The target is a UBC core domain-containing protein from a viral metagenome.

Target sequence: MTNKLFVKRISKEILMYKNDNFKFPNLILRYNEDDLLKWYFIVYDLKDTVFENGIYFGKVTLPNEYPLKPPDFVFITPNGRFQTEKKICTTFSAYHQETYTSTWNILTMMEGMISFMTDQNPDIGLGSMETTIEDKKYLANSSLAWNLQNKEFVKIFPDINDLIKNNLD

Starting binder sequence: GAAEIDALVAKLLKQAERFDALSAEEHRRALRKMKRQARKVLGSREEFKEFFRRFLAAARELNGGDPTYAQNVILQYLPPVYFYN

The two are predicted to dock like this:
Amino acid sequence: MTNKLFVKRISKEILMYKNDNFKFPNLILRYNEDDLLKWYFIVYDLKDTVFENGIYFGKVTLPNEYPLKPPDFVFITPNGRFQTEKKICTTFSAYHQETYTSTWNILTMMEGMISFMTDQNPDIGLGSMETTIEDKKYLANSSLAWNLQNKEFVKIFPDINDLIKNNLD
Amino acid sequence: GAAEIDALVAKLLKQAERFDALSAEEHRRALRKMKRQARKVLGSREEFKEFFRRFLAAARELNGGDPTYAQNVILQYLPPVYFYN
């Protein structure tokens, strides 16, 4: 946790996220200031998809060797696309180090994840679910109410309504 | 073949130059188009590995350094998940 490479890298990633000249649509990120290995995300406002009204809470867990090894990504909010609380197997998971490069960061990997989620012709892989369009729409429309019953979500994003309003404006 | 992979690399690097100007919807549409383009050229895991190597090398030469944000997103999205099915 106190590795100088890790701290230097995470500081750069935090600065990149906070840079007003970069826009990160559909994504809100927070991290645990007491444990920089624990990051949390909200994926939202996925217009023109079955997920459109969804507000999806998830976690990014950085390995101790970050950025030399890739993080794990988990969705918590039911969404109909990815199994909840299961690591999502992607090309930047630990099993596919031949395609991972340490120049990738949390933001670029989340952008890739959002693209995987919303792909109209999805590749079905480990951690994926097969559900109907109606199930996905129902889960999207009920997602905020579901999140508000999750104690961890409420602790990390107590201001979710303000965050969504400010980012859409 | 190798010539087709090099042509794909050049095409996608050119498309990456415009990523910062795209809306979120346009960005997703562009990535889907790139995935379709890649599937016409890359038919095997080995061809994809060669594409990745050539794209990364070309990006580094073009930038005089690490890949840009847009180039990294392309590299992260294009690797086919179906190699794991």

All structures here are computed, and the effect of each substitution is inferred from those predictions rather than measured.

## Round 1: positions 73 and 79

In the binder's fourth helix, valine 73 goes to tyrosine and proline 79 to serine. Val73 rests against the target's Thr108 and Glu111, and Pro79 against its Thr91.

The pair is computed to be unfavorable, so the starting design stays. The variant has no reliable predicted placement on the target. Tyrosine may be too bulky for the space valine fills, though serine could share the blame.

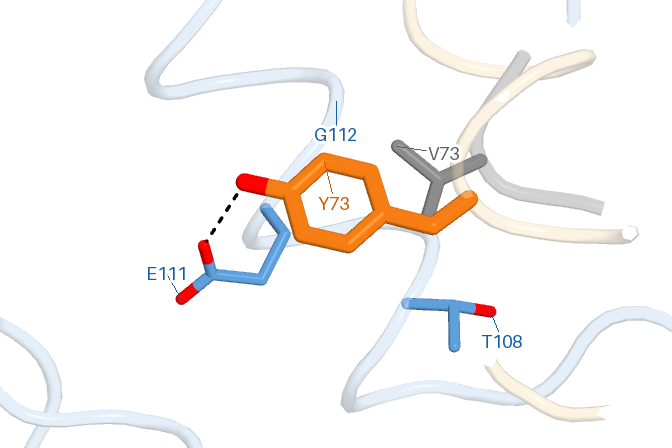
Valine 73 to tyrosine near target Thr108, Glu111 and Gly112, with the old side chain gray, the new one orange and target residues blue. These views use one predicted model apiece and draw its polar contacts as dashes; some don't hold up in repeat predictions, and the text doesn't count them.

## Round 2: positions 48 and 77

Phenylalanine 48, in helix 3, changes to tyrosine, and tyrosine 77, in helix 4, to arginine. Phe48 has no consistent contact with the target, while Tyr77 lies on the target's Ser115 and Phe116 and hydrogen bonds to Asp119.

This is predicted to be harmful, and the starting design is kept. The binding geometry becomes uncertain. Arginine could in principle pair with Asp119, but it may be a poor replacement for a ring packed against Phe116.

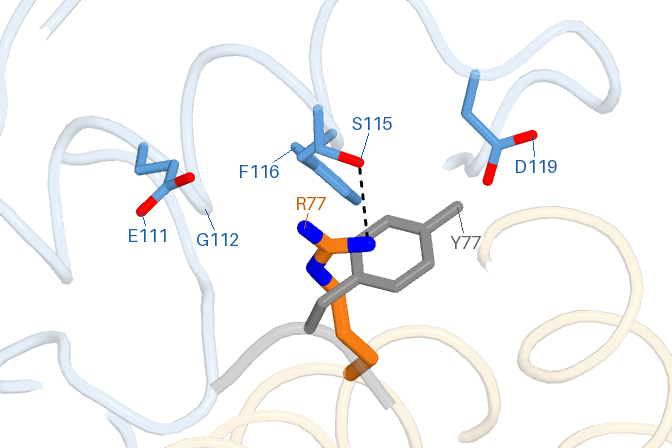
Tyrosine 77 to arginine, with target Ser115, Phe116 and Asp119.

## Round 3: positions 72, 76 and 80

Helix 4 takes three substitutions: asparagine 72 to glutamine, glutamine 76 to phenylalanine and proline 80 to leucine. Asn72 touches the target's Trp104 and Thr108. Gln76 sits among Phe92, Trp104, Thr108 and Met109, hydrogen bonding to the last two, and Pro80 only grazes Asp123.

Together they are computed to be strongly favorable, making this the best design so far.

The binder shifts on the target. Phe76 lies against His96, Trp104, Met109, Gly112 and Met113, Leu80 meets Phe92 and Phe116, and Gln72 hydrogen bonds to the backbone of Thr103. Salt bridges to Asp123 disappear, while binder Lys49 forms one with target Glu98. The likely gain is nonpolar side chains covering a nonpolar patch, though no single substitution can be credited.

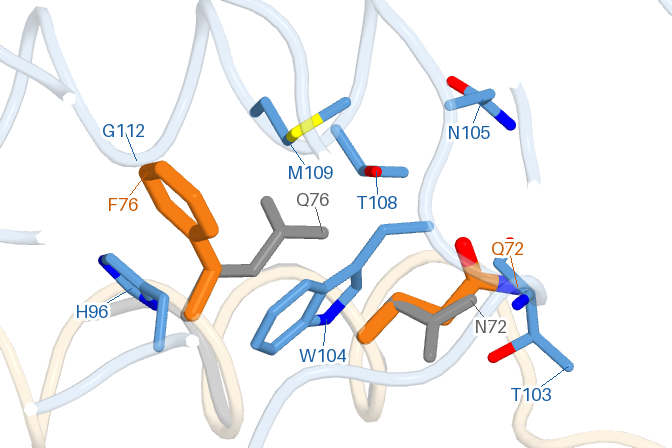
Glutamine 76 to phenylalanine and asparagine 72 to glutamine, with target Thr103, Trp104, Met109 and Gly112.

## Round 4: positions 75 and 80

Leucine 75 becomes glutamate and leucine 80 becomes glutamine. Leu75 leans on the target's Trp104, and Leu80 on its Phe92 and Phe116.

The prediction is that this is very harmful, and the round 3 design stands. No dependable complex emerges. Both substitutions put polar groups where leucine covered aromatic rings, and shedding their water there is probably costly.

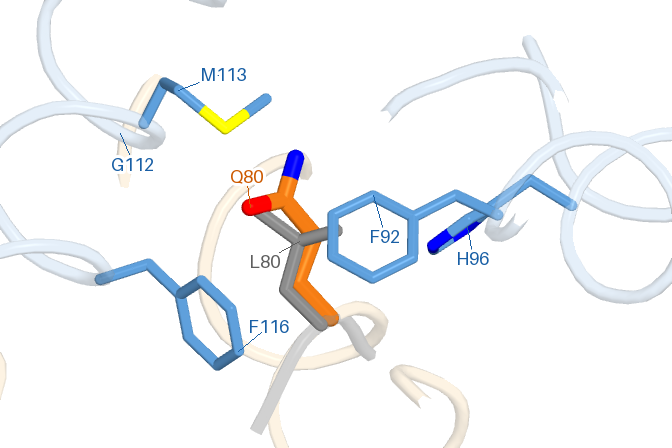
Leucine 80 to glutamine, with target Phe92, Met113 and Phe116.

## Round 5: positions 32 and 76

This round changes arginine 32, in helix 2, to lysine and phenylalanine 76 to glutamate. Arg32 touches the target's Asp119, and Phe76 occupies the patch around Trp104 and Met109.

The result is computed to be highly unfavorable, and neither is kept. The binder's position is again unresolved. Lysine preserves the charge at 32, so the likelier culprit is glutamate, which would bury a charge in greasy surroundings.

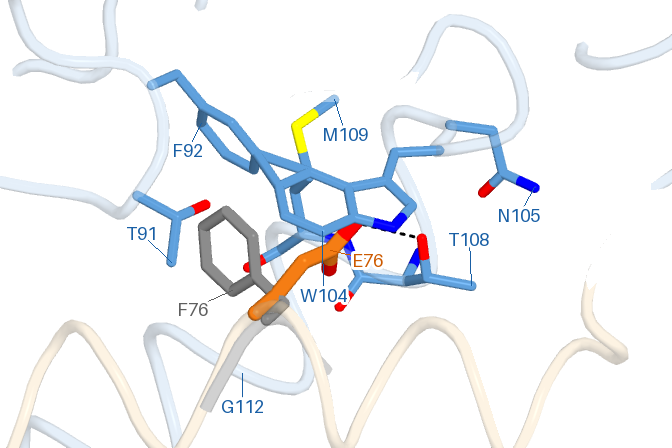
Phenylalanine 76 to glutamate, with target Phe92, Trp104 and Met109.

## Round 6: positions 75 and 80

Here leucine 75 goes to isoleucine and leucine 80 to phenylalanine. The leucines cover the target's Trp104 and its Phe92 and Phe116, respectively.

The combination is predicted to be very harmful and is dropped. Ile75 still touches Trp104, and Phe80 adds Met113 to its neighbors, while binder Asn85 loses target Leu126. These contacts do little to explain so large a loss. Shape may matter, since isoleucine branches close to the backbone and suits a helix less well, and phenylalanine needs more room.

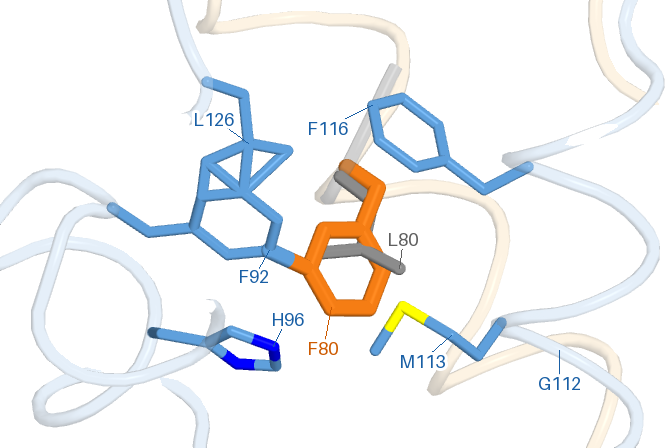
Leucine 80 to phenylalanine, with target Phe92, Met113 and Phe116.

## Round 7: positions 24 and 75

Alanine 24, in helix 2, changes to glycine, and leucine 75 to methionine. Ala24 sits against the target's Pro25, and Leu75 against Trp104.

These are computed to be unfavorable, leaving the round 3 design in place. Met75 keeps the tryptophan contact, but Gly24 only brushes Pro25 and Asn26. Glycine removes a small packing surface and tends to loosen helices, which may outweigh a restored salt bridge between binder Arg39 and target Asp123.

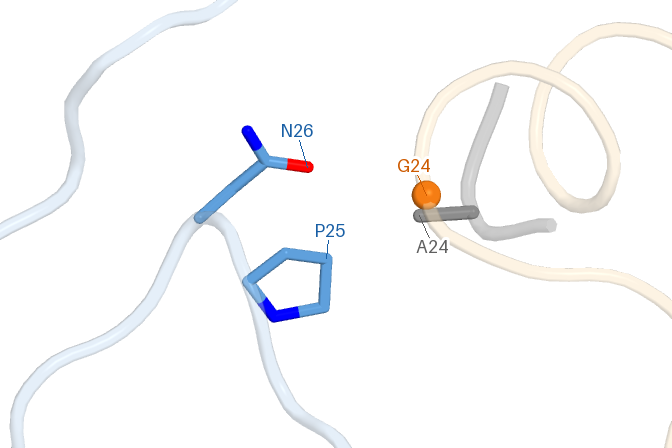
Alanine 24 to glycine, with target Pro25 and Asn26.

## Round 8: positions 19, 75 and 84

Phenylalanine 19 goes to leucine, leucine 75 to arginine and tyrosine 84 to arginine. Phe19, in helix 1, hardly reaches the target's Glu111. Leu75 touches Trp104, and Tyr84, in the binder's tail, touches Phe92 and Phe116.

The set is predicted to be severely harmful and is discarded. The binder finds no well-defined position. Charged side chains now face aromatic surface, a plausible cause, and shrinking Phe19 might also disturb the binder's own fold.

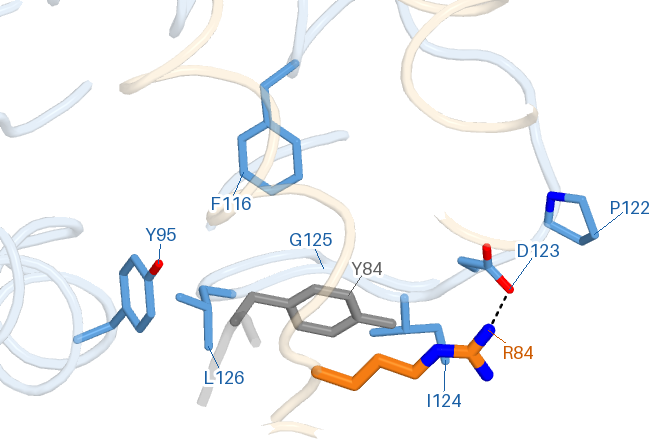
Tyrosine 84 to arginine, with target Tyr95, Phe116 and Leu126.

## Round 9: positions 28 and 69

The substitutions are arginine 28 to histidine, in helix 2, and tyrosine 69 to valine, in helix 4. Arg28 hydrogen bonds to the target's Asn26 and touches Ser115. Tyr69 spans Phe22, Leu107, Thr108 and Glu111, with a hydrogen bond to the glutamate.

The computed effect is strongly unfavorable, so the best design so far is unchanged. His28 contacts Ile114 and hydrogen bonds to Ser115 but loses Asn26, and Val69 just skims Phe24 and Thr108. Both replacements appear too short to do the original jobs.

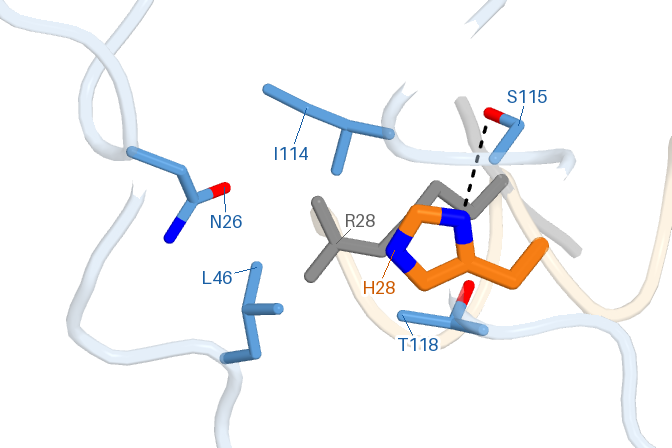
Arginine 28 to histidine, with target Asn26, Ile114 and Ser115.

## Round 10: positions 28 and 85

Arginine 28 becomes aspartate, and asparagine 85, the binder's last residue, becomes proline. Arg28 reaches the target's Asn26 and Ser115, while Asn85 lies on Gly125 and Leu126.

Predicted to be very harmful, the pair is set aside. There is no trustworthy arrangement to inspect. Aspartate shortens the side chain and reverses its charge near an acidic part of the target, and proline may restrict the tail.

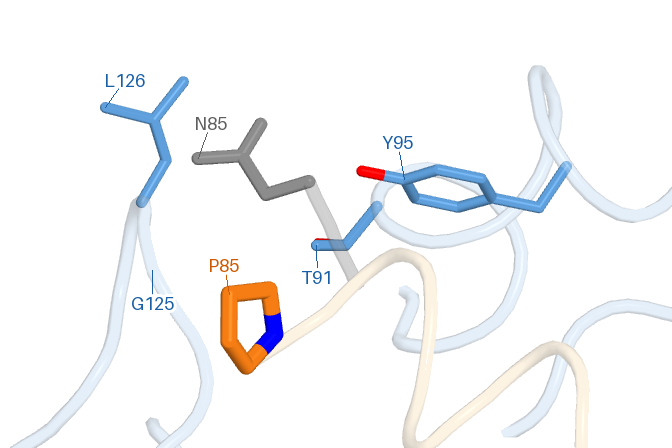
Asparagine 85 to proline, laid onto the earlier design's pose, with target Gly125 and Leu126.

## Round 11: positions 25 and 31

In helix 2, glutamate 25 changes to aspartate and leucine 31 to valine. Glu25 sits near the target's similarly charged Asp48, and Leu31 makes only glancing contact with Ser115.

This is computed to be highly unfavorable, and the round 3 design remains. The complex is no longer predicted with confidence, which such marginal contacts do not explain. Both new residues are poorer helix formers, so the binder's own structure may suffer.

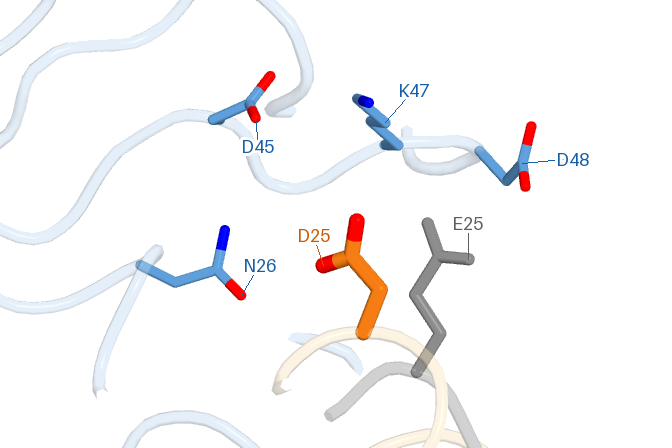
Glutamate 25 to aspartate, with target Lys47 and Asp48.

## Round 12: positions 27 and 45

Histidine 27, in helix 2, goes to arginine, and arginine 45, in helix 3, to lysine. His27 hydrogen bonds to the target's Glu111. Arg45 touches Tyr95 and forms a salt bridge with Glu98.

The pair is predicted to be very helpful, and both substitutions join the best design so far.

Arg27 makes a salt bridge with Glu111, whereas Lys45 gives up Glu98 and scarcely meets Tyr95. Arginine is longer than histidine and reliably positive, so its pairing with Glu111 is the more plausible source of the gain, although it is not tested alone.

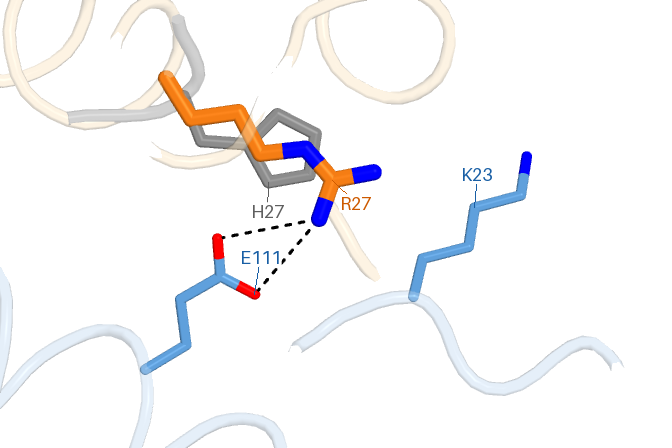
Histidine 27 to arginine, with target Lys23 and Glu111.

## Round 13: positions 25, 52 and 69

Glutamate 25 changes to tyrosine, phenylalanine 52 to leucine and tyrosine 69 to leucine. Glu25 is at the fringe of the target's Asp48. Phe52, in helix 3, covers Thr99 and Trp104, and Tyr69 lies along Leu107, Thr108 and Glu111.

The three are computed to be strongly unfavorable, so the round 12 design holds. Tyr25 only grazes Lys47, Leu52 loses Trp104, and Leu69 touches Met16 and Thr108 but cannot hydrogen bond to Glu111. Leucine probably lacks the reach and flat face of the rings it replaces.

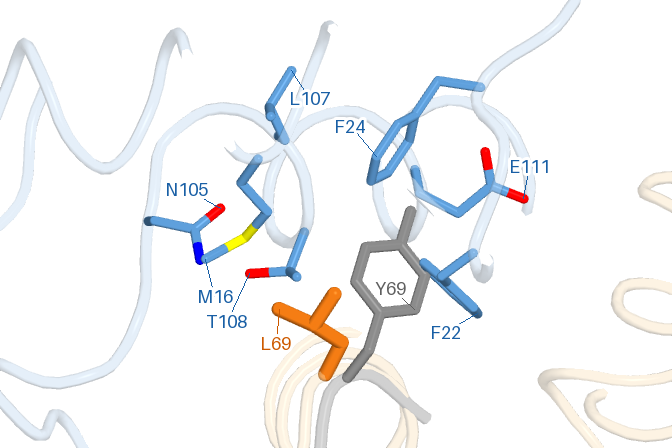
Tyrosine 69 to leucine, with target Met16, Leu107, Thr108 and Glu111.

## Round 14: positions 69, 76 and 80

In helix 4, tyrosine 69 goes to threonine, phenylalanine 76 to leucine and leucine 80 to glutamine. Tyr69 hydrogen bonds to the target's Glu111, Phe76 contacts Trp104, Met109, Gly112 and Met113, and Leu80 contacts Phe92, Met113 and Phe116.

This variant is predicted to be harmful and is not carried forward. The binder moves, and Thr69 hydrogen bonds to the target's Asp20. Leu76 touches Phe92, Trp104 and Thr108 but neither methionine, and Gln80 keeps only Phe116. Binder Arg27 also loses its salt bridge. The new polar contacts apparently cannot make up for thinner nonpolar packing.

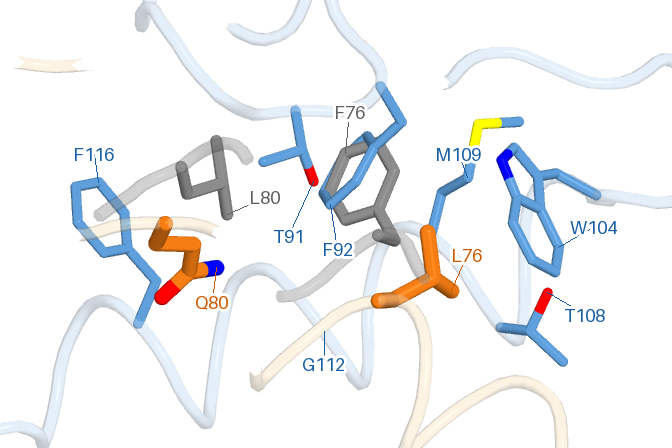
Phenylalanine 76 to leucine and leucine 80 to glutamine, with target Phe92, Trp104, Met109 and Phe116.

## Round 15: positions 28 and 84

Arginine 28 becomes glutamate and tyrosine 84 becomes phenylalanine. Arg28 hydrogen bonds to the target's Asn26 and rests on Ser115 and Thr118. Tyr84 now touches Leu126.

The outcome is computed to be very unfavorable, and the round 12 design stays. Glu28 hydrogen bonds to Ser115 and Thr118, and Phe84 settles against Thr91, Phe92 and Phe116. These reasonable contacts do not account for the drop. As in round 9, however, the Asn26 bond is gone, and a negative charge may be unwelcome near the target's Asp119.

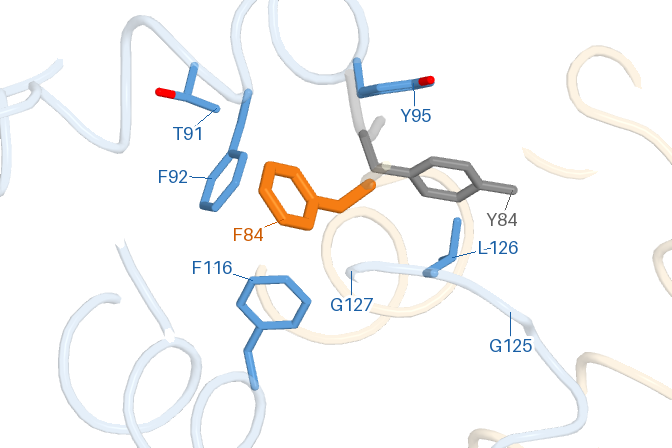
Tyrosine 84 to phenylalanine, with target Thr91, Phe92, Phe116 and Leu126.

## Round 16: positions 55 and 79

Phenylalanine 55, in helix 3, changes to tyrosine, and proline 79, in helix 4, to threonine. Phe55 has no lasting target contact, and Pro79 lightly brushes the target's Phe92, His96 and Thr99.

The pair is predicted to be helpful, and both are kept. Tyr55 stays off the target, while Thr79 packs against Phe92 and Trp104. Binder Phe52 and Leu56 pick up target Tyr100 and Thr101, respectively. Threonine's methyl group may improve the fit, something the serine of round 1 could not offer, though an indirect effect of Tyr55 is also possible.

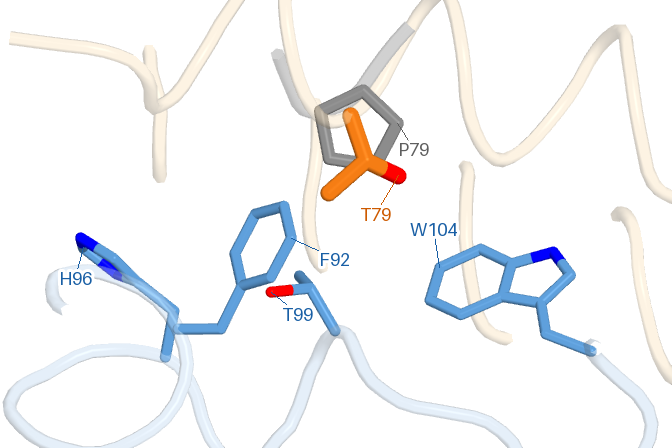
Proline 79 to threonine, with target Phe92, His96, Thr99 and Trp104.

## The resulting design

The round 16 design is the best overall. It carries the substitutions from rounds 3, 12 and 16, and is computed to be far more favorable than the start, with a confidently predicted interface.

Final binder sequence: GAAEIDALVAKLLKQAERFDALSAEERRRALRKMKRQARKVLGSKEEFKEFFRRYLAAARELNGGDPTYAQQVILFYLTLVYFYN

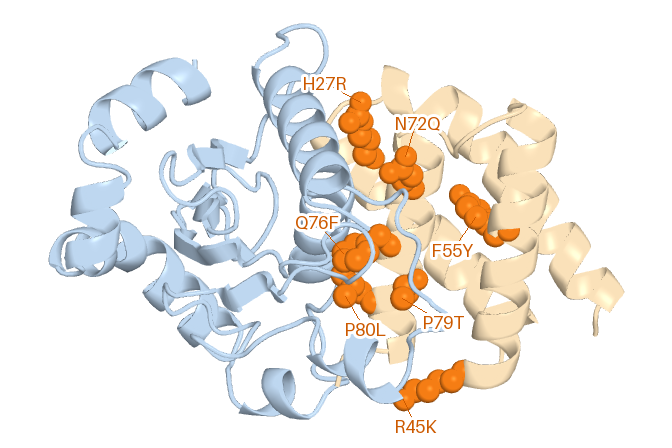
The whole final complex, with the target pale blue, the binder pale orange and side chains that differ from the start as orange spheres.

## What this target wants

The predictions favor a helix that covers the target's nonpolar patch of Phe92, Trp104, Met109, Met113 and Phe116. On the binder, that means phenylalanine at 76 and leucines at 75 and 80, flanked by glutamine at 72 and threonine at 79. Aromatic rings extend the contact: Phe52 on the target's Trp104, and Tyr69 and Tyr77, which also hydrogen bond to its Glu111 and Asp119.

Around that core, the predictions favor long, positive side chains. Binder Arg27, Lys35 and Lys49 pair with target Glu111, Asp119 and Glu98, and binder Arg28 reaches target Asn26.

They disfavor charges at binder positions 75 and 76, glutamine or phenylalanine at 80, smaller residues at 69, shorter or acidic ones at 28, and substitutions likely to weaken helix 2. Even similar nonpolar replacements for Leu75 appear only in unfavorable variants. Because every round changes several residues, these preferences for individual positions remain inferences.